# Fitting a nanobody to a helical Cx9C protein

A helical surface that mixes greasy side chains with charged and polar ones poses a problem for a binder. Covering hydrocarbon is generally favorable, but covering a polar group strips away its water, a cost that a new partner has to repay. The target here, an IMS import disulfide relay-system CHCH-CHCH-like Cx9C domain-containing protein from Saccharomycetales, offers such a surface.

Target sequence: MDQTKPGFLDQFLLEDISRHCPHQFLSFHQCMTLPQPDPNQCFQQQVDLTKCIKTSVPSFAKIQNECFGKMQAYEACLKMNKSNTKSCSHELQNLRNCAFGTIDK

Starting nanobody (VHH): DVQLVESGGGLVQAGGSLRLSCAASGFSILQLSDYWGRQAPGKGREWVSGIAADGTNIAYAKSVKGRFTISRDNAKNTLYLQMNNLKPEDTALYYCARAAYGGGIKIYWGQGTQVTVSS

Predicted structure:
């Protein structure tokens, strides 16, 4: 069993975005799949989705506020261990535990 | 921040296959979606394929649909592009991109890997 499996947390949070910001996410994704992408053409969609996540997806705001220290620890570990991210599984598990505890399910 | 590194490009004969990899490292709160694009010599960038982080919302450019397959391996934090039945017009620098949230949405780009298809 891969204890560093990050997709479960990402999947949960992405589902929460899809529940609360479905139009903004779809609009952003569709913009990114236009035939001739310009790096700046999706800027408005990025702003709109960011605004929606911050105002309408409470799990993100709560996790960012309550788990900030654990996010910083995991990021610091990844920077120190770029070639071996599995060495950061403890920090990732701490972040996951905090995030699930704050989601209030 | 996220860093993306592509690999798997090279020279291949028409009709052949290649599998491109895009290894992601670094941190963001949430990975939203990943994309492959390409840029042929003397032309602008062209979108190739996209996939949401949960493996859904897969899309392909018309020119590659049925020949290319995008996929993710979340355990390895790696994006793939399986390219089959390659044609000379597929010759390009192939690059990956990731949209991720970390206090705002940012798009991270790789440097690209060259694919050359000889007739």
């Amino acid at each position: 069993m891969d204890q560093t499996k990050p997709g479960f947390l990402d999947q949960f949070l992405l589902e929460d975005i899809s529940r609360h910001c479905p139009h903004q996410f779809l609009s952003f994704h569709q913009c990114m799949t236009l035939p001739q992408p310009d790096p700046n053409q999706c800027f408005q969609q990025q702003v709109d989705l960011t605004k929606c996540i911050k105002t309408s997806v409470p799990s993100f705001a709560k996790i960012q506020n309550e788990c900030f220290g654990k996010m910083q620890a995991y990021e610091a570990c990844l920077k120190m261990n770029k070639s071996n991210t599995k060495s950061c599984s403890h920090e990732l598990q701490n972040l996951r535990n905090c995030a699930f505890g704050t989601i209030d399910k | 921040d996220v860093q993306l590194v592509e690999s798997g490009g090279g020279l291949v004969q028409a009709g052949g296959s290649l599998r491109l990899s895009c290894a992601a490292s670094g941190f963001s709160i949430l990975q939203l979606s990943d994309y492959w694009g390409r840029q042929a010599p003397g032309k602008g960038r062209e979108w190739v394929s996209g996939i949401a982080a949960d493996g859904t919302n897969i899309a392909y450019a018309k020119s590659v649909k049925g020949r290319f397959t995008i996929s993710r391996d979340n355990a390895k934090n790696t994006l793939y592009l399986q390219m089959n039945n390659l044609k000379p017009e597929d010759t390009a620098l192939y690059y990956c991109a990731r949209a991720a949230y970390g206090g705002g949405i940012k798009i991270y780009w790789g440097q690209g890997t060259q694919v050359t298809v000889s007739s």

All structures and binding outcomes here are computer predictions, based on how a model scores the interface, and none is measured. Each round compares a variant with the reference, the best design so far. Residues are numbered sequentially along each chain, not by an antibody scheme. Substitutions are always in the nanobody, whose binding loops are CDR1, CDR2 and CDR3.

## Round 1

Q: What does Gln31→Arg do in CDR1?

A: Predicted binding is about the same, so Gln31 stays. Glutamine only grazes the target's Asp10, whereas arginine lies against it, forming a salt bridge and a backbone hydrogen bond. The ion pair may only just repay the cost of shedding water.

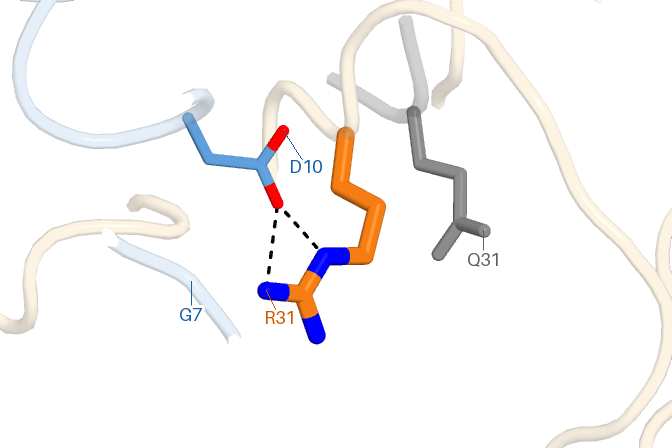
Gln31→Arg, with the old side chain in gray, the new one in orange, and target Gly7 and Asp10 in blue. Throughout, dashed lines are the polar contacts of just the one model drawn; a bond that most other predictions lack is treated as absent in the text.

## Round 2

Q: How does Asn57→Ser in CDR2 fare?

A: It is predicted to be harmless, but brings no gain and is not kept. Asparagine touches the target's His29 and makes a backbone hydrogen bond to it, while the shorter serine has no lasting partner. That contact seems to contribute little.

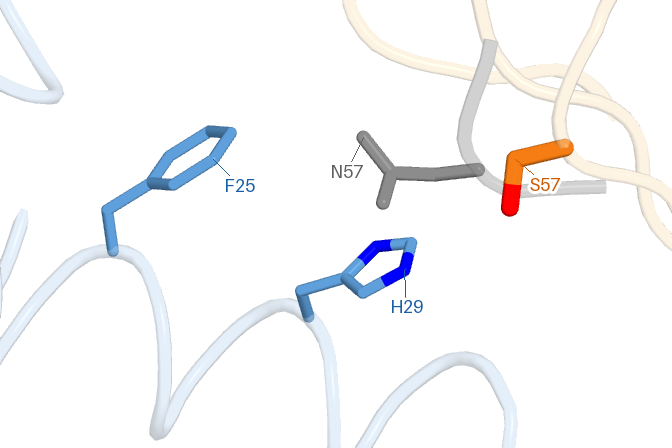
Asn57→Ser beside target Phe25 and His29.

## Round 3

Q: What follows from Leu32→Arg/Asp54→Arg, in CDR1 and CDR2?

A: The pair is predicted to impair binding severely and is dropped. In the reference, Leu32 rests on the target's Phe25 and Asp54 on its Leu14. The variant cannot be placed reliably, so its contacts are unknown. Long, charged side chains plausibly suit these nonpolar partners poorly, but neither substitution can be blamed alone.

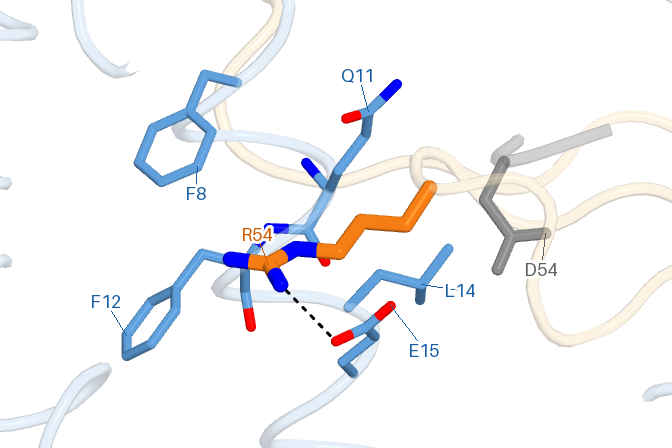
Asp54→Arg with target Phe8, Gln11, Phe12, Leu14 and Glu15.

## Round 4

Q: What happens with Ile107→Phe in CDR3?

A: The variant is predicted to bind worse, and Ile107 remains. Isoleucine fits against the target's Phe28, Met32 and Gln46, whereas phenylalanine yields no dependable model of the complex. Both are hydrophobic, so the difficulty may be the ring's size or shape.

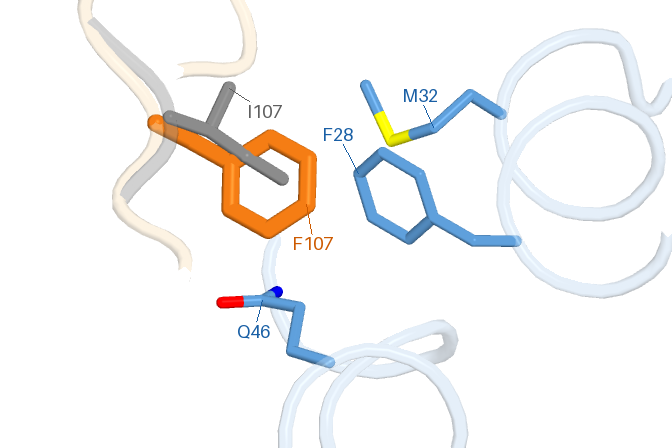
Ile107→Phe laid onto the reference pose, with target Phe28, Met32 and Gln46.

## Round 5

Q: How does Phe27→Leu/Gly102→Asn, in CDR1 and CDR3, compare?

A: It is predicted to bind far better and becomes the reference. Phe27 lies against the target's Met71, Tyr74 and Glu75, while Leu27 meets its Ser89 and Leu92 instead. Gly102 has no stable contact, but asparagine supplies an amide and hydrogen-bonds to target Tyr74. This round alone cannot divide the credit.

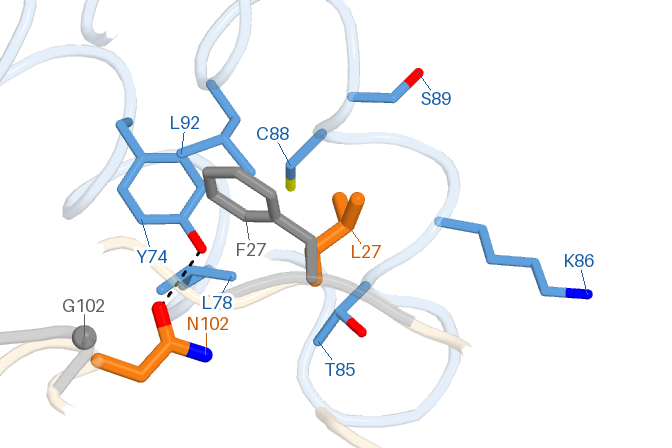
Phe27→Leu/Gly102→Asn, with the old binder laid onto the new pose, near target Tyr74, Leu78, Ser89 and Leu92.

## Round 6

Q: What is the effect of Leu30→Lys in CDR1?

A: It is predicted to be very harmful and is discarded. Leucine contacts the target's Asp10 and Leu13. Lysine touches target Phe60 and forms hydrogen bonds with Asp10, Gln64 and the Phe60 backbone, while binder Leu27 loses target Leu92. Those bonds probably cannot repay placing a charge in greasy surroundings.

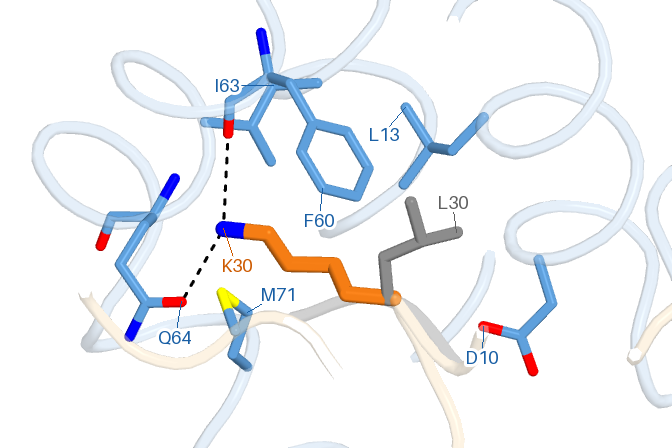
Leu30→Lys, with the old binder laid onto the new pose, near target Asp10, Leu13, Phe60 and Gln64.

## Round 7

Q: And Leu30→Phe at the same position?

A: This substitution is predicted to improve binding and is carried forward. The ring keeps the target's Asp10 and Leu13 and also reaches its Ile17 and Phe60, while binder Leu32 gains target Phe28. Together with the lysine result, this suggests a patch that favors a broad nonpolar partner.

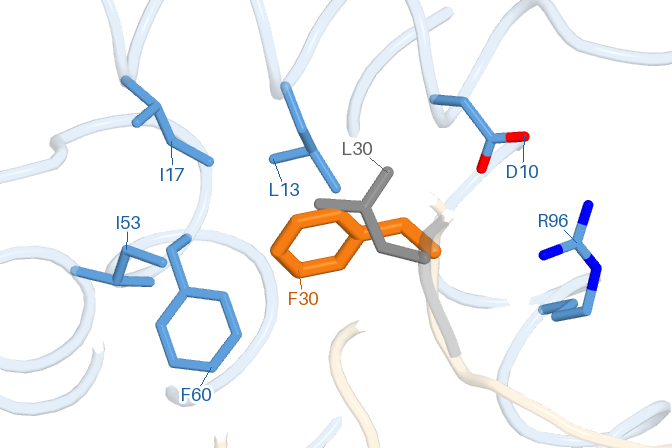
Leu30→Phe among target Asp10, Leu13, Ile17 and Phe60.

## Round 8

Q: What does Asn102→Gly, a return to the starting CDR3 residue, do?

A: The variant is inferior by the score, so Asn102 stays. Glycine gives up both the hydrogen bond and the packing with target Tyr74, and binder Leu32 and Ile105 lose some hydrophobic contact. This isolates a contribution from asparagine, without showing that it accounts for the whole gain in round 5.

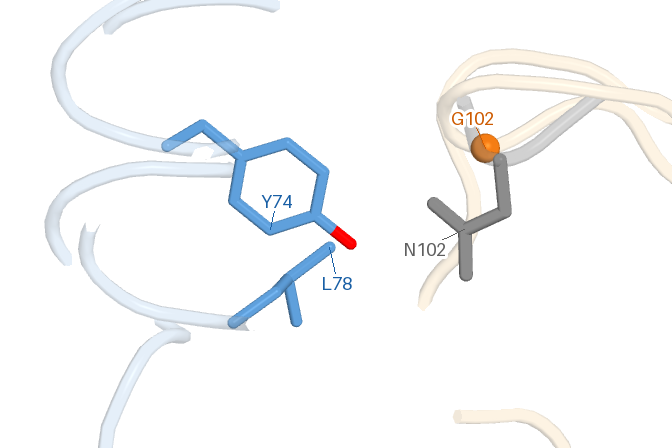
Asn102→Gly beside target Tyr74 and Leu78.

## Round 9

Q: What comes of Ile29→Trp/Ile105→Tyr, in CDR1 and CDR3?

A: Together they are predicted to impair binding, and neither is kept. Ile29 touches the target's Tyr74 and Leu95; tryptophan leaves Tyr74 but adds Leu9, Ile63, Met71 and others. Tyr105 loses target Ile53 and a backbone hydrogen bond to target Gln46, while binder Leu32 parts from target Phe25 and Phe28. Either bulky ring could be unsettling the fit.

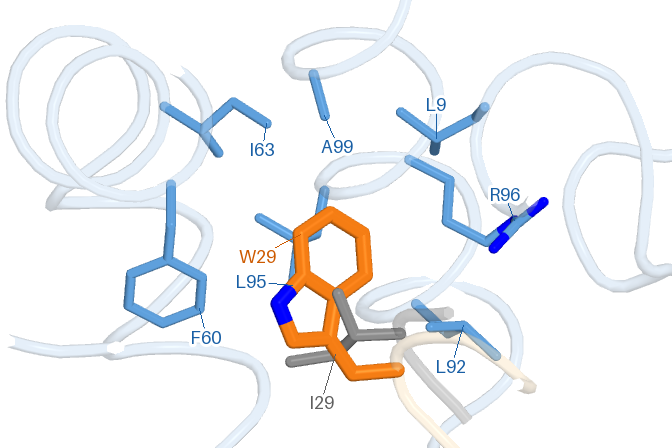
Ile29→Trp among target Leu9, Ile63, Leu95, Arg96 and Ala99.

## Round 10

Q: How does Ile29→Phe fare on its own?

A: Superior by the score, it becomes the reference. Phenylalanine keeps the contact with target Leu95 and the backbone hydrogen bond to Arg96. It leaves the target's Tyr74 and settles against Phe60, Ile63, Met71, Arg96 and Ala99. The ring appears to fill this largely hydrophobic pocket more fully than isoleucine does.

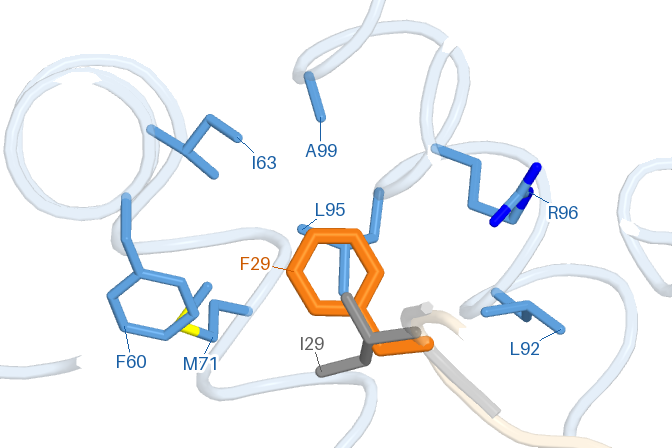
Ile29→Phe among target Phe60, Ile63, Met71, Leu95, Arg96 and Ala99.

## Round 11

Q: What about Ile105→Val in CDR3?

A: Predicted binding hardly moves, and Ile105 is retained. Valine, one carbon smaller, trades packing on the target's Ile53 for Thr50. It still touches target Phe28, Gln46 and Leu49 and preserves the backbone hydrogen bonds to Gln46 and Thr50, which may be why it serves about as well.

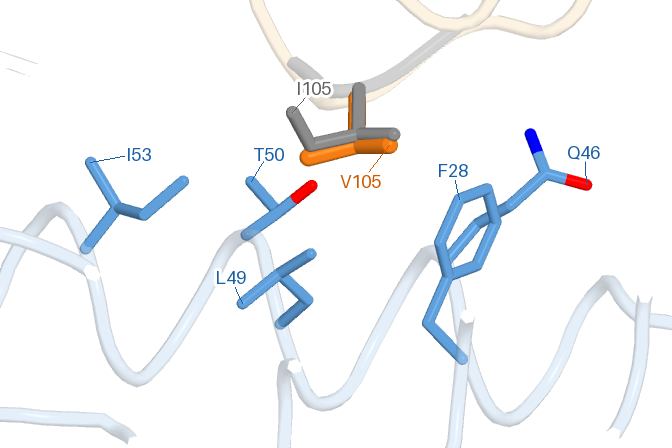
Ile105→Val with target Phe28, Gln46, Leu49, Thr50 and Ile53.

## Round 12

Q: Where does Phe29→Trp/Ile107→Tyr, in CDR1 and CDR3, lead?

A: The variant is predicted to bind far worse and is set aside. Trp29 gains the target's Leu9 but loses its Phe60 and Met71. Tyr107 keeps isoleucine's partners, adding target Pro39 and a hydrogen bond to Gln46. A poor fit for rings at position 107 would agree with round 4, but tryptophan may share the blame.

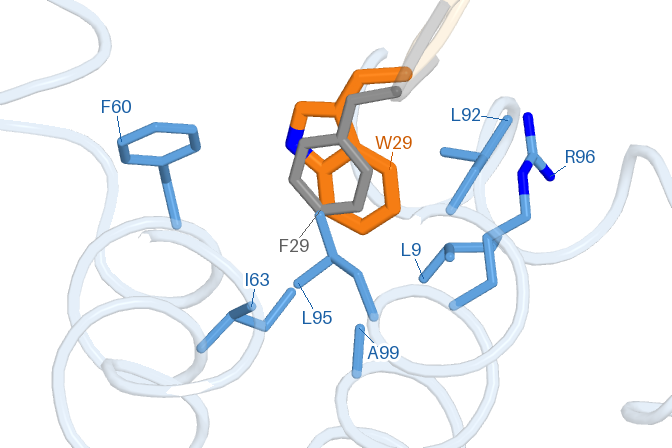
Phe29→Trp with target Leu9, Phe60, Ile63, Leu95 and Arg96.

## Round 13

Q: What does Ala99→Ile do at the base of CDR3?

A: It is predicted to be neutral, so the binder keeps alanine. Both side chains touch the target's Phe28. Binder Ser33 gains a hydrogen bond to target His29, while binder Leu32 loses target Phe25 and Phe28, so gains and losses may cancel.

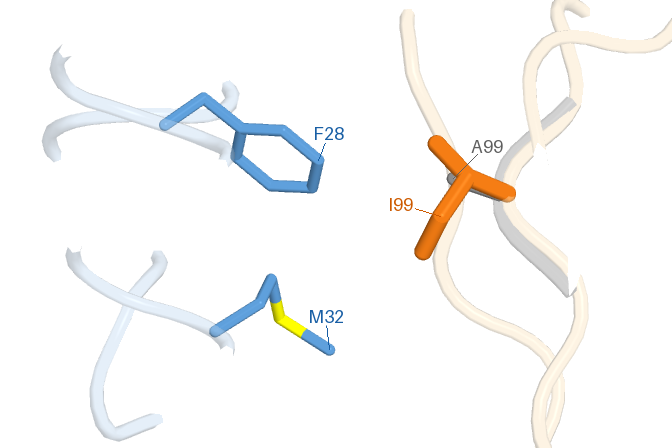
Binder Ala99→Ile beside target Phe28 and Met32.

## Round 14

Q: How does Tyr101→Arg in CDR3 compare?

A: By the score it is far inferior, and Tyr101 stays. Tyrosine lies across the target's Ile53 and Phe60, whereas arginine retains only Phe60. Contacts with target Thr4 and Pro6 also disappear elsewhere. A flexible, charged side chain is probably a poor substitute for a ring on this nonpolar surface.

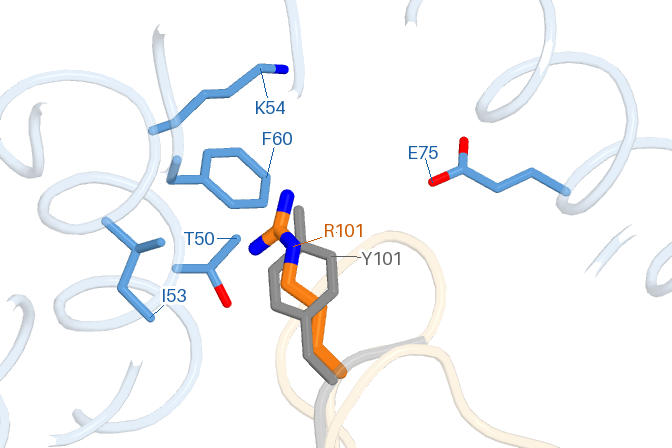
Tyr101→Arg near target Thr50, Ile53, Lys54, Phe60 and Glu75.

## Round 15

Q: What is the result of Leu27→Ser in CDR1?

A: The substitution is predicted to be harmless, though it does not displace the reference. Leucine now touches the target's Thr4, Tyr74, Thr85, Cys88 and Leu92, and serine keeps only Leu92. The contacts do not explain why so much lost packing costs so little.

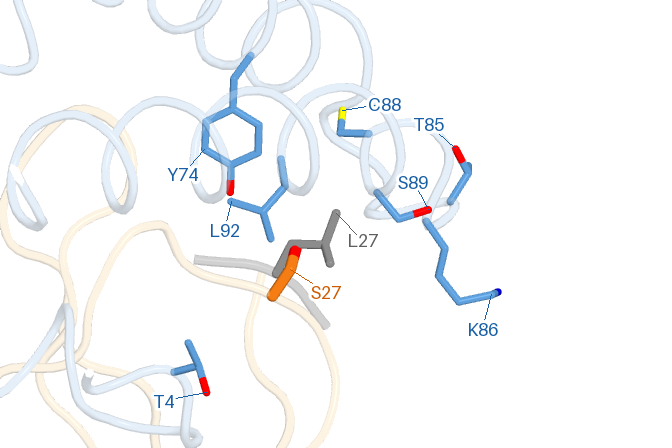
Leu27→Ser with target Thr4, Tyr74, Thr85, Cys88 and Leu92.

## Round 16

Q: What happens with Ala99→Val in CDR3?

A: The variant is predicted to bind about as well, and alanine again remains. Like isoleucine, valine keeps the contact with target Phe28 while binder Leu32 loses its aromatic partners. Extra bulk seems tolerated here without being rewarded.

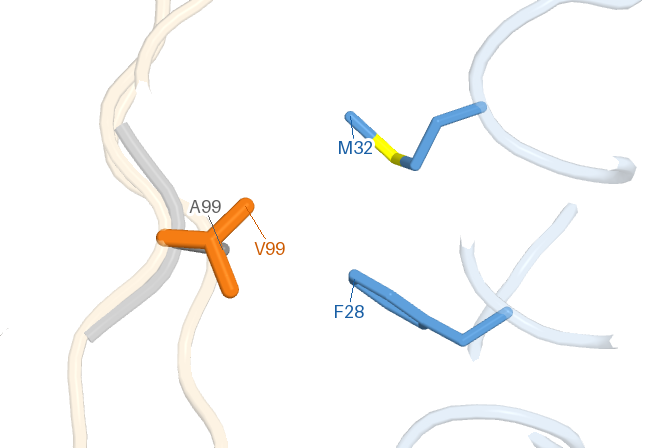
Binder Ala99→Val beside target Phe28 and Met32.

## Round 17

Q: How does Leu27→Ile in CDR1 fare?

A: The two are about level by the score, so Leu27 stays. Isoleucine covers nearly the same target surface, exchanging Thr4 for Leu78. Taken with serine, this suggests a fairly permissive position.

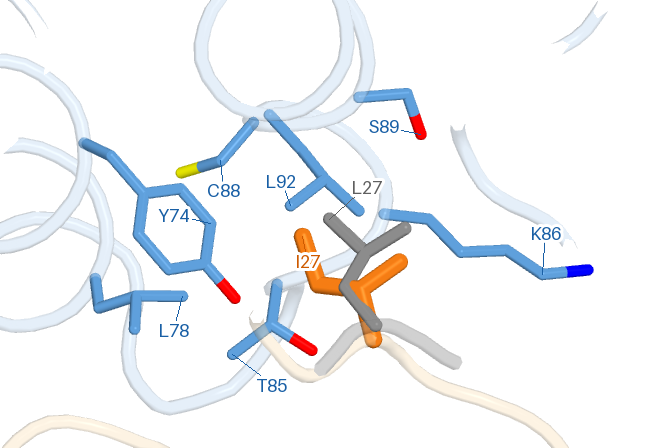
Leu27→Ile with target Tyr74, Leu78, Thr85, Cys88 and Leu92.

## Round 18

Q: What does Tyr101→Pro do in CDR3?

A: It is predicted to impair binding greatly and is not adopted. Proline loses the target's Ile53 and Phe60 without finding another stable partner, and the nanobody shifts on the target. As with arginine, losing the aromatic ring is a likely cause, and proline's constrained backbone may also distort the loop.

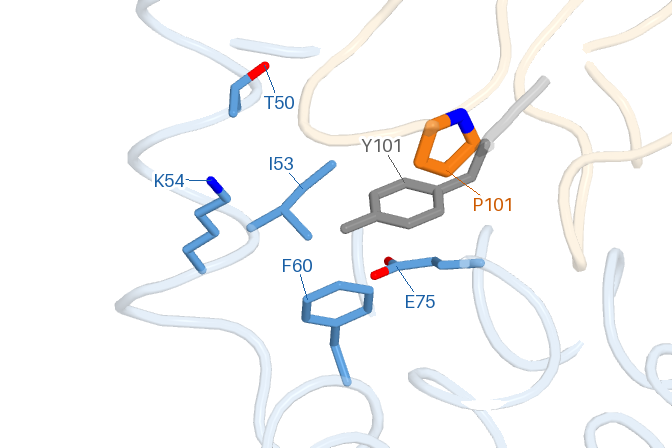
Tyr101→Pro near target Thr50, Ile53, Lys54, Phe60 and Glu75.

## The resulting design

The best design overall is the reference from round 10, which carries Phe27→Leu/Ile29→Phe/Leu30→Phe/Gly102→Asn. It is predicted to bind far better than the start, and its interface is modelled with confidence.

Final sequence: DVQLVESGGGLVQAGGSLRLSCAASGLSFFQLSDYWGRQAPGKGREWVSGIAADGTNIAYAKSVKGRFTISRDNAKNTLYLQMNNLKPEDTALYYCARAAYNGGIKIYWGQGTQVTVSS

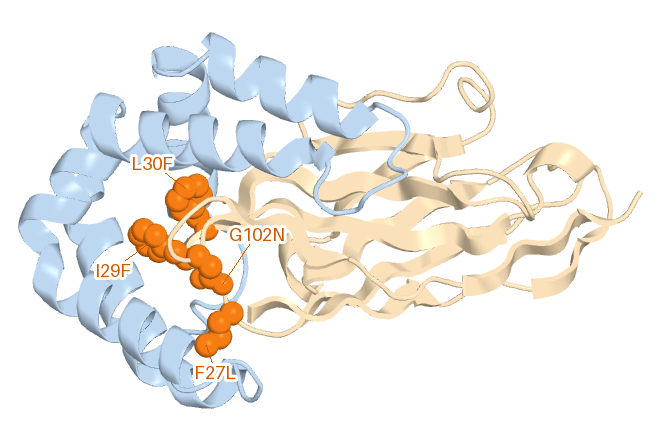
The whole final complex, with the target in pale blue, the binder in pale orange and the side chains that differ from the start as orange spheres.

## What this target wants from a binder

In CDR1, the predictions favor phenylalanine at positions 29 and 30. The first occupies the pocket around the target's Ile63, Met71 and Leu95, the second covers its Leu13 and Ile17, and both meet its Phe60.

In CDR3, they favor Tyr101 against target Ile53 and Phe60, and Asn102 as a hydrogen-bonding partner for target Tyr74. Branched aliphatic side chains suit the surface around target Phe28 and Gln46: isoleucine or valine at binder position 105, and isoleucine at 107. Binder positions 27, 31, 57 and 99 accept the single substitutions tried with little predicted change.

The predictions argue against lysine at 30, arginine or proline at 101, and phenylalanine at 107. Arginine at 32 or 54, tryptophan at 29 and tyrosine at 105 or 107 are also suspect, though they appear only in pairs. Added hydrogen bonds or salt bridges do not by themselves ensure better predicted binding, which seems to depend more on well-fitting, uncharged side chains over the target's hydrophobic patches.